The target is a bacterial PaaI family thioesterase.

Target sequence: MNKNSVHDGAALLNGDRVSSTLAAIPYARHLGVRVAEFSEAGAVVFHLPFEERLVGNVTLPALHGGVIAAFMQVAALASTYSFLRGERLPKLVDFSLDYLSSAGPMDLYAVCDMHRVGKRIAAVGVRCWQQSPDNPVGVGRAHVFIAQSASDPNLQHVRSDQNSIAAHLATATGANSPLPTKAEDSK

Starting binder sequence: MDRPYLHLRFVYDYDRGMVDITVTLFLKRPDGSLRELARHTRRAPVEDALGYVMFLAYEEAAAQARRAL

The structures and binding effects described here, however plausible, are computed rather than measured.

## Variant 1: positions 48 and 54

The starting binder, our first baseline, takes two replacements: aspartate 48 to tyrosine and methionine 54 to valine. Asp48, in a loop, has no stable target contact, while Met54, in the helix, rests against target Gly66.

With both in place, the binder is predicted to roughly match the baseline. Val54 still meets target Gly66 and Tyr48 only grazes target Thr171, so neither seems to add much. The baseline stays.

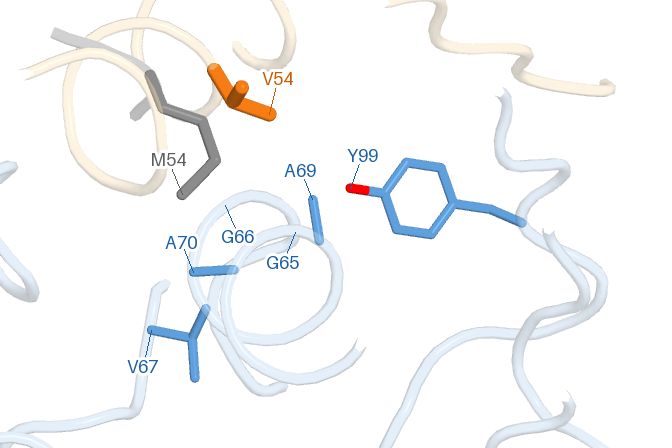
Methionine 54 to valine, with the old side chain gray, the new one orange, and target residues, including Gly66, Ala69 and Tyr99, blue. Here and below, any dashes link polar atoms that lie close in one sampled model; the discussion ignores those that don't recur across predictions.

## Variant 2: position 7

Let's talk about histidine 7 to aspartate. His7, on the binder's first strand, touches target Ser96 and hydrogen-bonds to target Asp98 and the Leu97 backbone.

The replacement hurts predicted binding and is dropped. Asp7 loses those contacts and brings a negative charge close to target Asp98, which probably repels it.

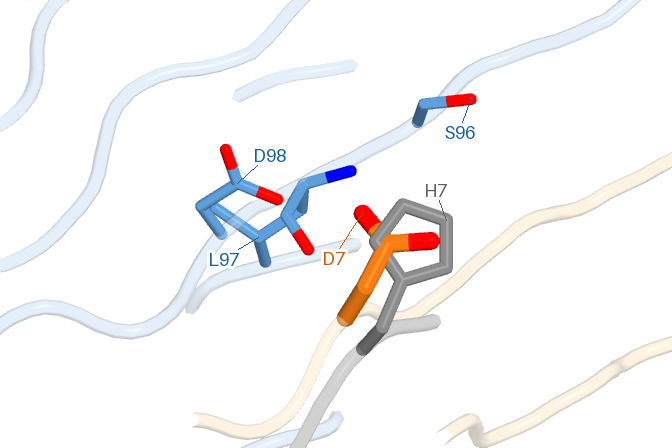
Histidine 7 to aspartate, beside target Ser96, Leu97 and Asp98.

## Variant 3: position 49

Alanine 49 to aspartate changes a binder loop residue with no lasting target contact.

As far as predicted binding goes, the replacement is beneficial. Asp49 only brushes target Ala175 as the binder repositions, so the contacts do not explain the gain. This variant becomes the baseline.

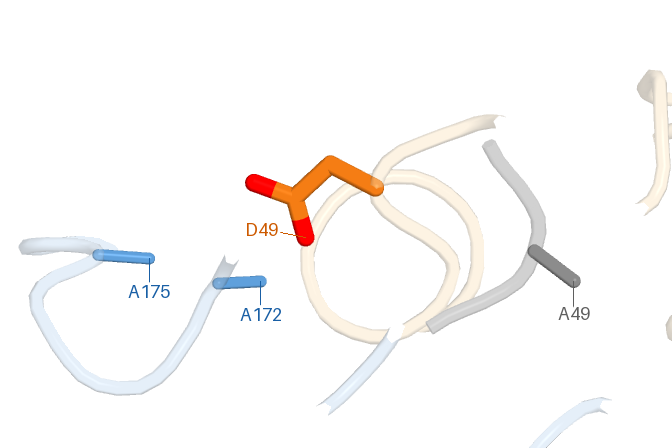
Alanine 49 to aspartate near target Ala172 and Ala175, with the old binder overlaid on the new pose.

## Variant 4: positions 6, 10 and 58

This variant combines leucine 6 to asparagine, phenylalanine 10 to histidine and tyrosine 58 to asparagine. On the binder's first strand, Leu6 lies against target Tyr99, and Phe10 against target Ala69 and Phe95. Tyr58, in the helix, has no stable contact in this baseline.

With all three in place, the binder is predicted to fall far short of the baseline, which stays. The backbone hydrogen bonds at positions 6 and 10 survive, but His10 loses the phenylalanine's packing. A polar ring may suit that nonpolar patch poorly, though its effect is not isolated.

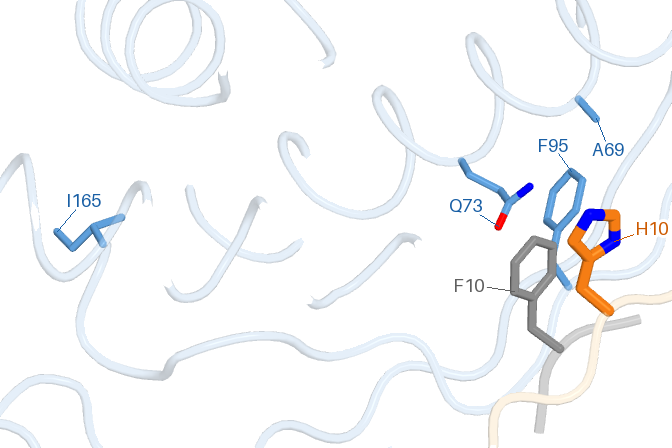
Phenylalanine 10 to histidine, with target Ala69, Gln73 and Phe95.

## Variant 5: position 25

Next is leucine 25 to proline, on the binder's second strand, where the leucine makes no regular contact with the target.

It hurts modelled binding and is not kept. Pro25 makes no stable contact either. Proline lacks a backbone NH and may distort the sheet, which could explain why binder Arg9 loses its hydrogen bond to target Ser96.

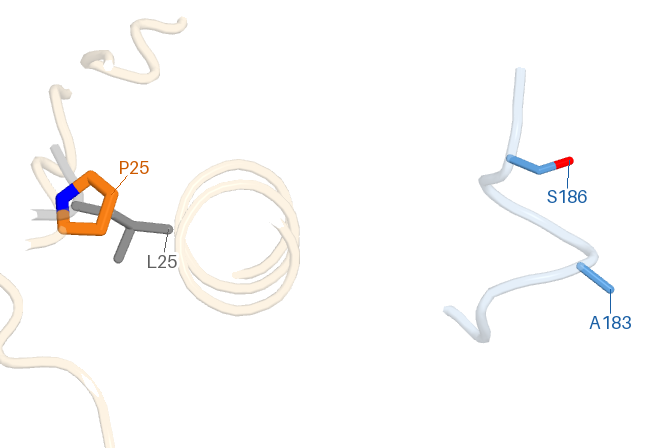
Leucine 25 to proline, with target Ala183 and Ser186.

## Variant 6: positions 8 and 48

The replacements are leucine 8 to alanine and aspartate 48 to alanine. Binder Leu8, on the first strand, pairs its backbone with target Leu97 and presses against target Leu97 and Tyr99. Asp48 has no consistent target partner.

For predicted binding, the pair is beneficial, and both enter the baseline. Ala8 keeps only the backbone bond, while Ala48 skims target Gln162. Binder Met54 now reaches target Tyr99, suggesting that a smaller residue at position 8 makes room for the helix.

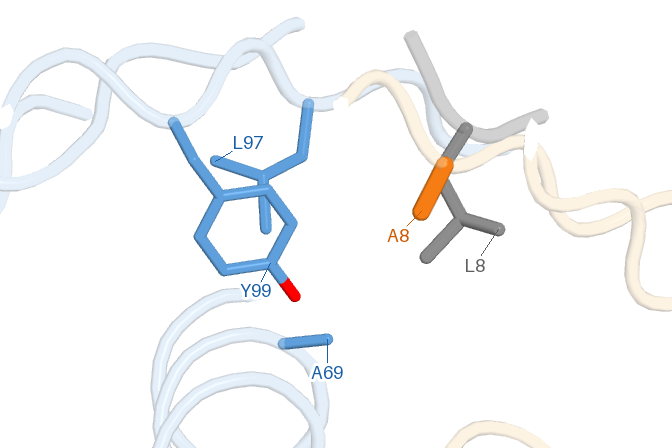
Leucine 8 to alanine, with target Ala69, Leu97 and Tyr99.

## Variant 7: position 8

Alanine 8 to leucine restores the larger side chain where the binder has only a backbone bond to target Leu97.

With leucine back, the binder is expected to underperform the baseline, so Ala8 stays. Leu8 again touches target Leu97 and Tyr99, but binder Met54 loses Tyr99. This isolates position 8 and suggests that extra local contact can cost a better fit elsewhere.

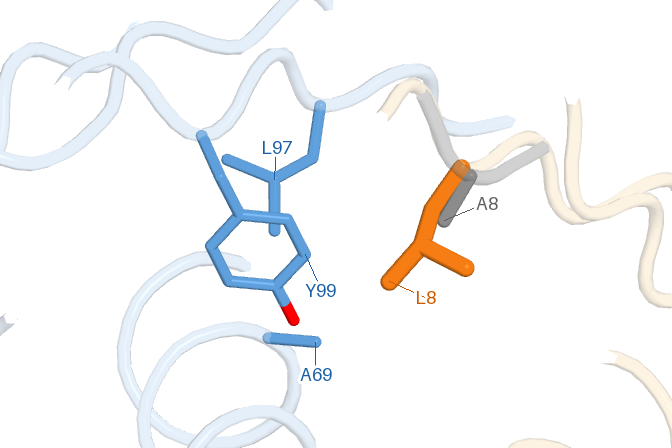
Alanine 8 to leucine, with target Ala69, Leu97 and Tyr99.

## Variant 8: positions 48, 51 and 55

Let's talk about alanine 48 to aspartate, glycine 51 to alanine and phenylalanine 55 to leucine. Binder Ala48 grazes target Gln162. In the helix, Gly51 lightly meets target Tyr27 and Gly66, and Phe55 has no stable contact.

The set hardly changes predicted binding and is not kept. Ala51 settles against target Gly66 and Leu55 against target His64 and Pro180, while Asp48 has no target partner. Small gains and losses may cancel.

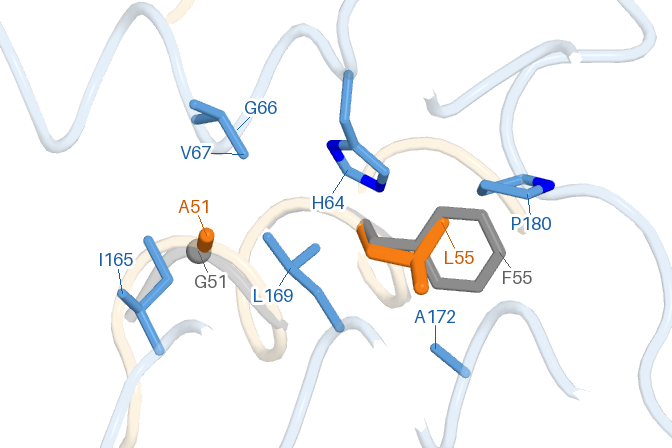
Glycine 51 to alanine and phenylalanine 55 to leucine, overlaid on the new pose near target His64, Gly66 and Pro180.

## Variant 9: positions 7, 16 and 58

This variant carries histidine 7 to glutamine, arginine 16 to glutamine and tyrosine 58 to methionine. Binder His7 now only brushes target Ser96, Leu97 and Asp98, loop residue Arg16 grazes target Arg159, and Tyr58 lacks a lasting contact.

As far as computed binding goes, the combination is about neutral, and the baseline stays. Gln7 hydrogen-bonds to target Asp98, which probably tolerates an uncharged amide better than another acid. Gln16 has no stable contact. Met58 meets target Gly65 and Tyr99, but binder Met54 loses Gly65.

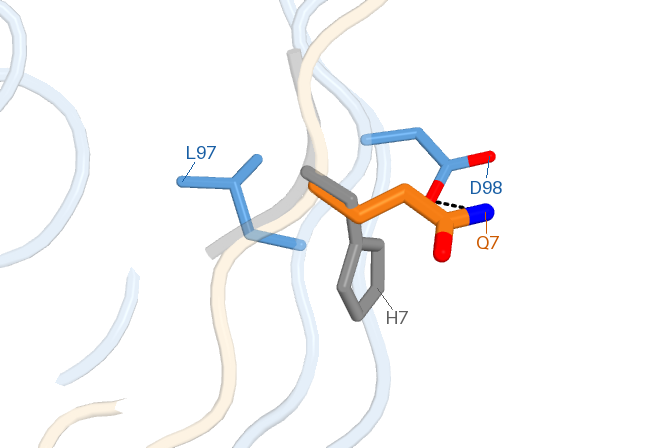
Histidine 7 to glutamine, overlaid on the new pose beside target Leu97 and Asp98.

## Variant 10: positions 8 and 46

Alanine 8 to leucine comes with valine 46 to isoleucine. Binder Ala8 bonds to the backbone of target Leu97, and loop residue Val46 rests on target Asp161.

With these in place, the binder is predicted to underperform the baseline, and neither is kept. Ile46 loses the valine's contact. Leu8 again meets target Leu97 and Tyr99 while binder Met54 loses Tyr99, consistent with crowding at position 8.

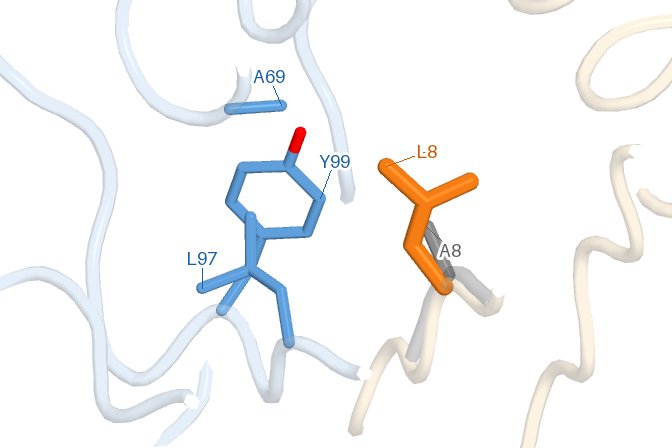
Alanine 8 to leucine, overlaid on the new pose with target Ala69, Leu97 and Tyr99.

## Variant 11: position 38

Consider alanine 38 to glycine, on the binder's third strand, where the alanine has no stable target contact.

It leaves predicted binding about the same, probably because Gly38 does not engage the target either. The baseline keeps alanine.

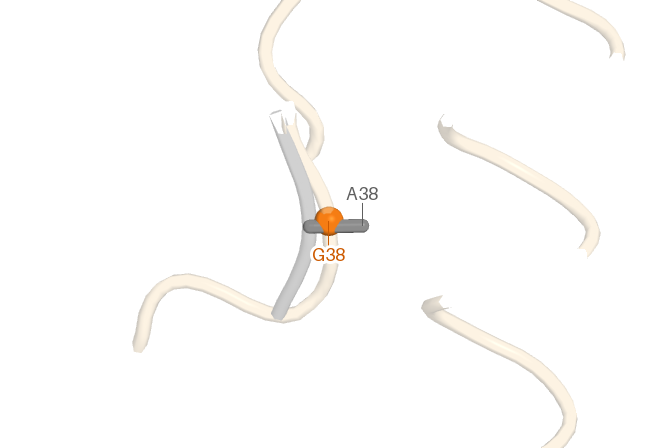
Alanine 38 to glycine, overlaid on the new pose, with no target residue near enough to draw.

## Variant 12: positions 6, 38 and 51

The replacements are leucine 6 to arginine, alanine 38 to glycine and glycine 51 to isoleucine. Binder Leu6 lies against target Tyr99 and bonds to its backbone, Ala38 has no target partner, and Gly51 skims target Tyr27 and Gly66.

For modelled binding, the set is beneficial, and all three enter the baseline. Arg6 keeps the leucine's contacts and Gly38 makes none. Ile51 nestles among target Tyr27, His64, Gly66, Val67 and Leu179. Filling this largely nonpolar site is the likeliest reason, though Ile51 is not tested alone.

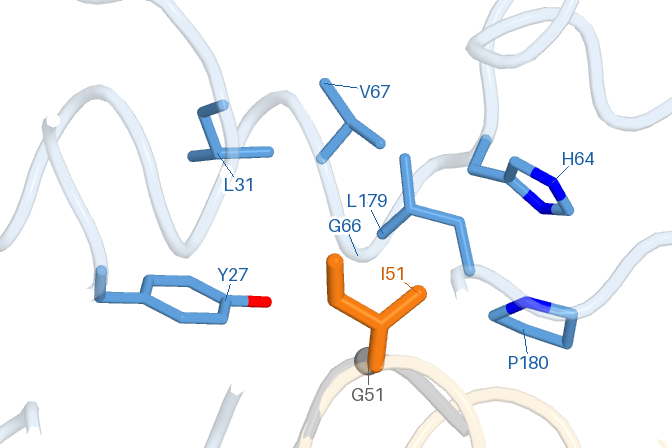
Glycine 51 to isoleucine, overlaid on the new pose among target Tyr27, His64, Gly66, Val67 and Leu179.

## Variant 13: position 16

Arginine 16 to glycine removes a binder loop side chain that has no stable target contact in this baseline.

With glycine in place, the binder is predicted to outbind the baseline, and replaces it. Gly16 makes no contact itself, but binder His7 gains hydrogen bonds to target Leu97 and Asp98, and binder Phe10 trades target Gln73 for Leu97. Some other contacts are lost. Glycine's backbone freedom may let the first strand settle better.

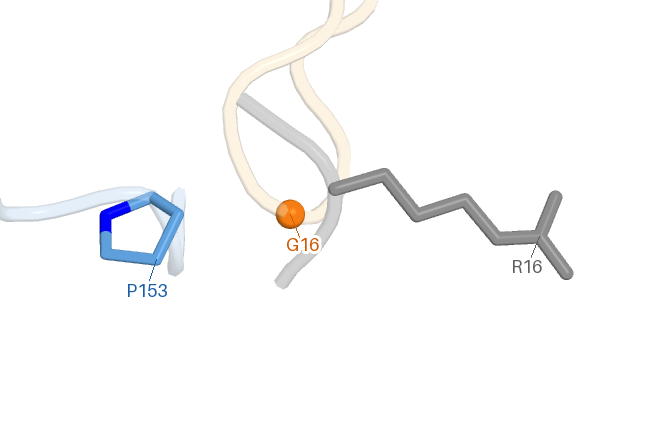
Arginine 16 to glycine, overlaid on the new pose with target Pro153.

## Variant 14: positions 6, 52 and 58

Let's talk about arginine 6 to alanine, tyrosine 52 to phenylalanine and tyrosine 58 to arginine. Binder Arg6 pairs with target Tyr99, and Tyr52, in the helix, touches target Tyr27. Tyr58 now covers target His64, Gly65 and Gly66 and hydrogen-bonds to Tyr99.

The set hurts predicted binding badly and is dropped. Ala6 retains its Tyr99 contacts, but Phe52 and Arg58 both disengage, and binder His7 loses its hydrogen bonds. Losing a ring that lies over the target's glycines may matter, although the three effects cannot be separated.

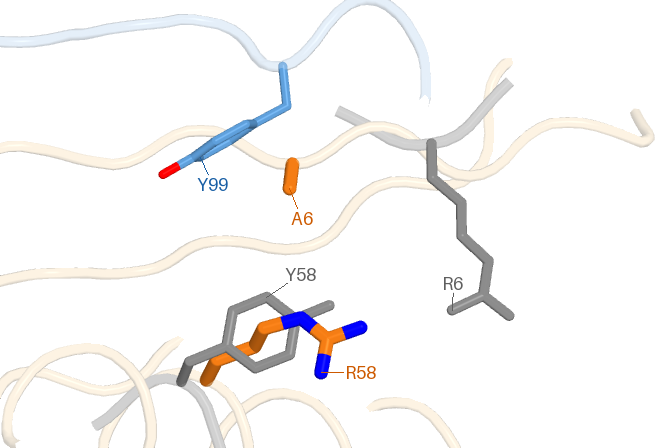
Arginine 6 to alanine and tyrosine 58 to arginine, with target Tyr99.

## Variant 15: positions 6, 14 and 49

This variant combines arginine 6 to isoleucine, tyrosine 14 to glutamate and aspartate 49 to isoleucine. Binder Arg6 pairs with target Tyr99. Tyr14, on the same strand, contacts target Lys91, Leu92 and Phe145. Asp49 now touches target Pro26 and Tyr27, hydrogen-bonding to the latter's backbone.

As far as predicted binding goes, the combination is detrimental, and the baseline stays. Glu14 loses the tyrosine's contacts, and Ile49 keeps its packing without the hydrogen bond. The strand pairing also slips by two residues, joining binder Ile6 to target Leu97 and binder Pro4 to target Tyr99. Any of these changes could contribute.

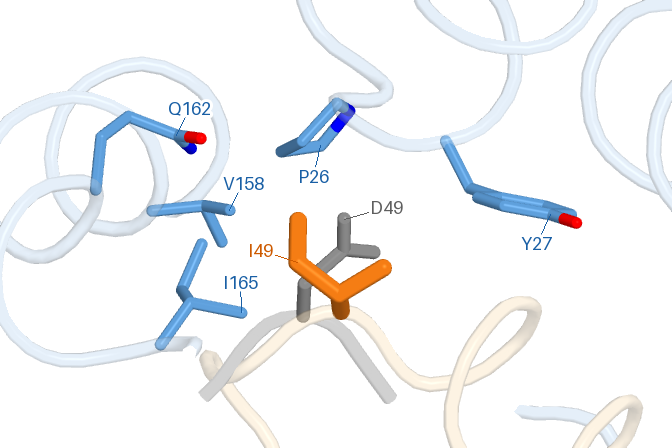
Aspartate 49 to isoleucine, overlaid on the new pose near target Pro26, Tyr27 and Ile165.

## The best design and what the target favors

Variant 13 is the best overall and is predicted to bind far better than the start. It carries Arg6, Ala8, Gly16, Gly38, Ala48, Asp49 and Ile51.

Final binder sequence: MDRPYRHARFVYDYDGGMVDITVTLFLKRPDGSLRELGRHTRRAPVEADLIYVMFLAYEEAAAQARRAL

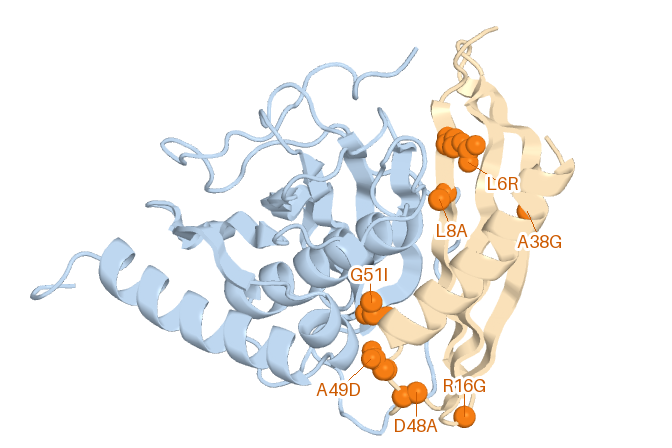
The final complex, with the target pale blue, the binder pale orange and side chains that differ from the start as orange spheres.

The predictions favor a binder strand whose positions 6, 8, 10 and 12 pair backbone to backbone with target Tyr99, Leu97, Phe95 and Val93. Along it, they favor a small side chain at 8 and a hydrogen-bond donor at 7, facing target Asp98. Aromatic residues at 10, 12 and 14 cover the largely nonpolar surface beside the strand.

On the binder's helix and the loop before it, the best model has aspartate at 49 bonding to target Tyr27, nonpolar side chains at 51 and 54 around target Ala70, and tyrosine at 58 over target His64 to Gly66. Glycine at 16 appears to help indirectly.

The predictions argue against aspartate at binder position 7, leucine at 8 and proline at 25. They also caution against histidine at 10, glutamate at 14, and asparagine or arginine at 58, although that evidence comes only from combined replacements.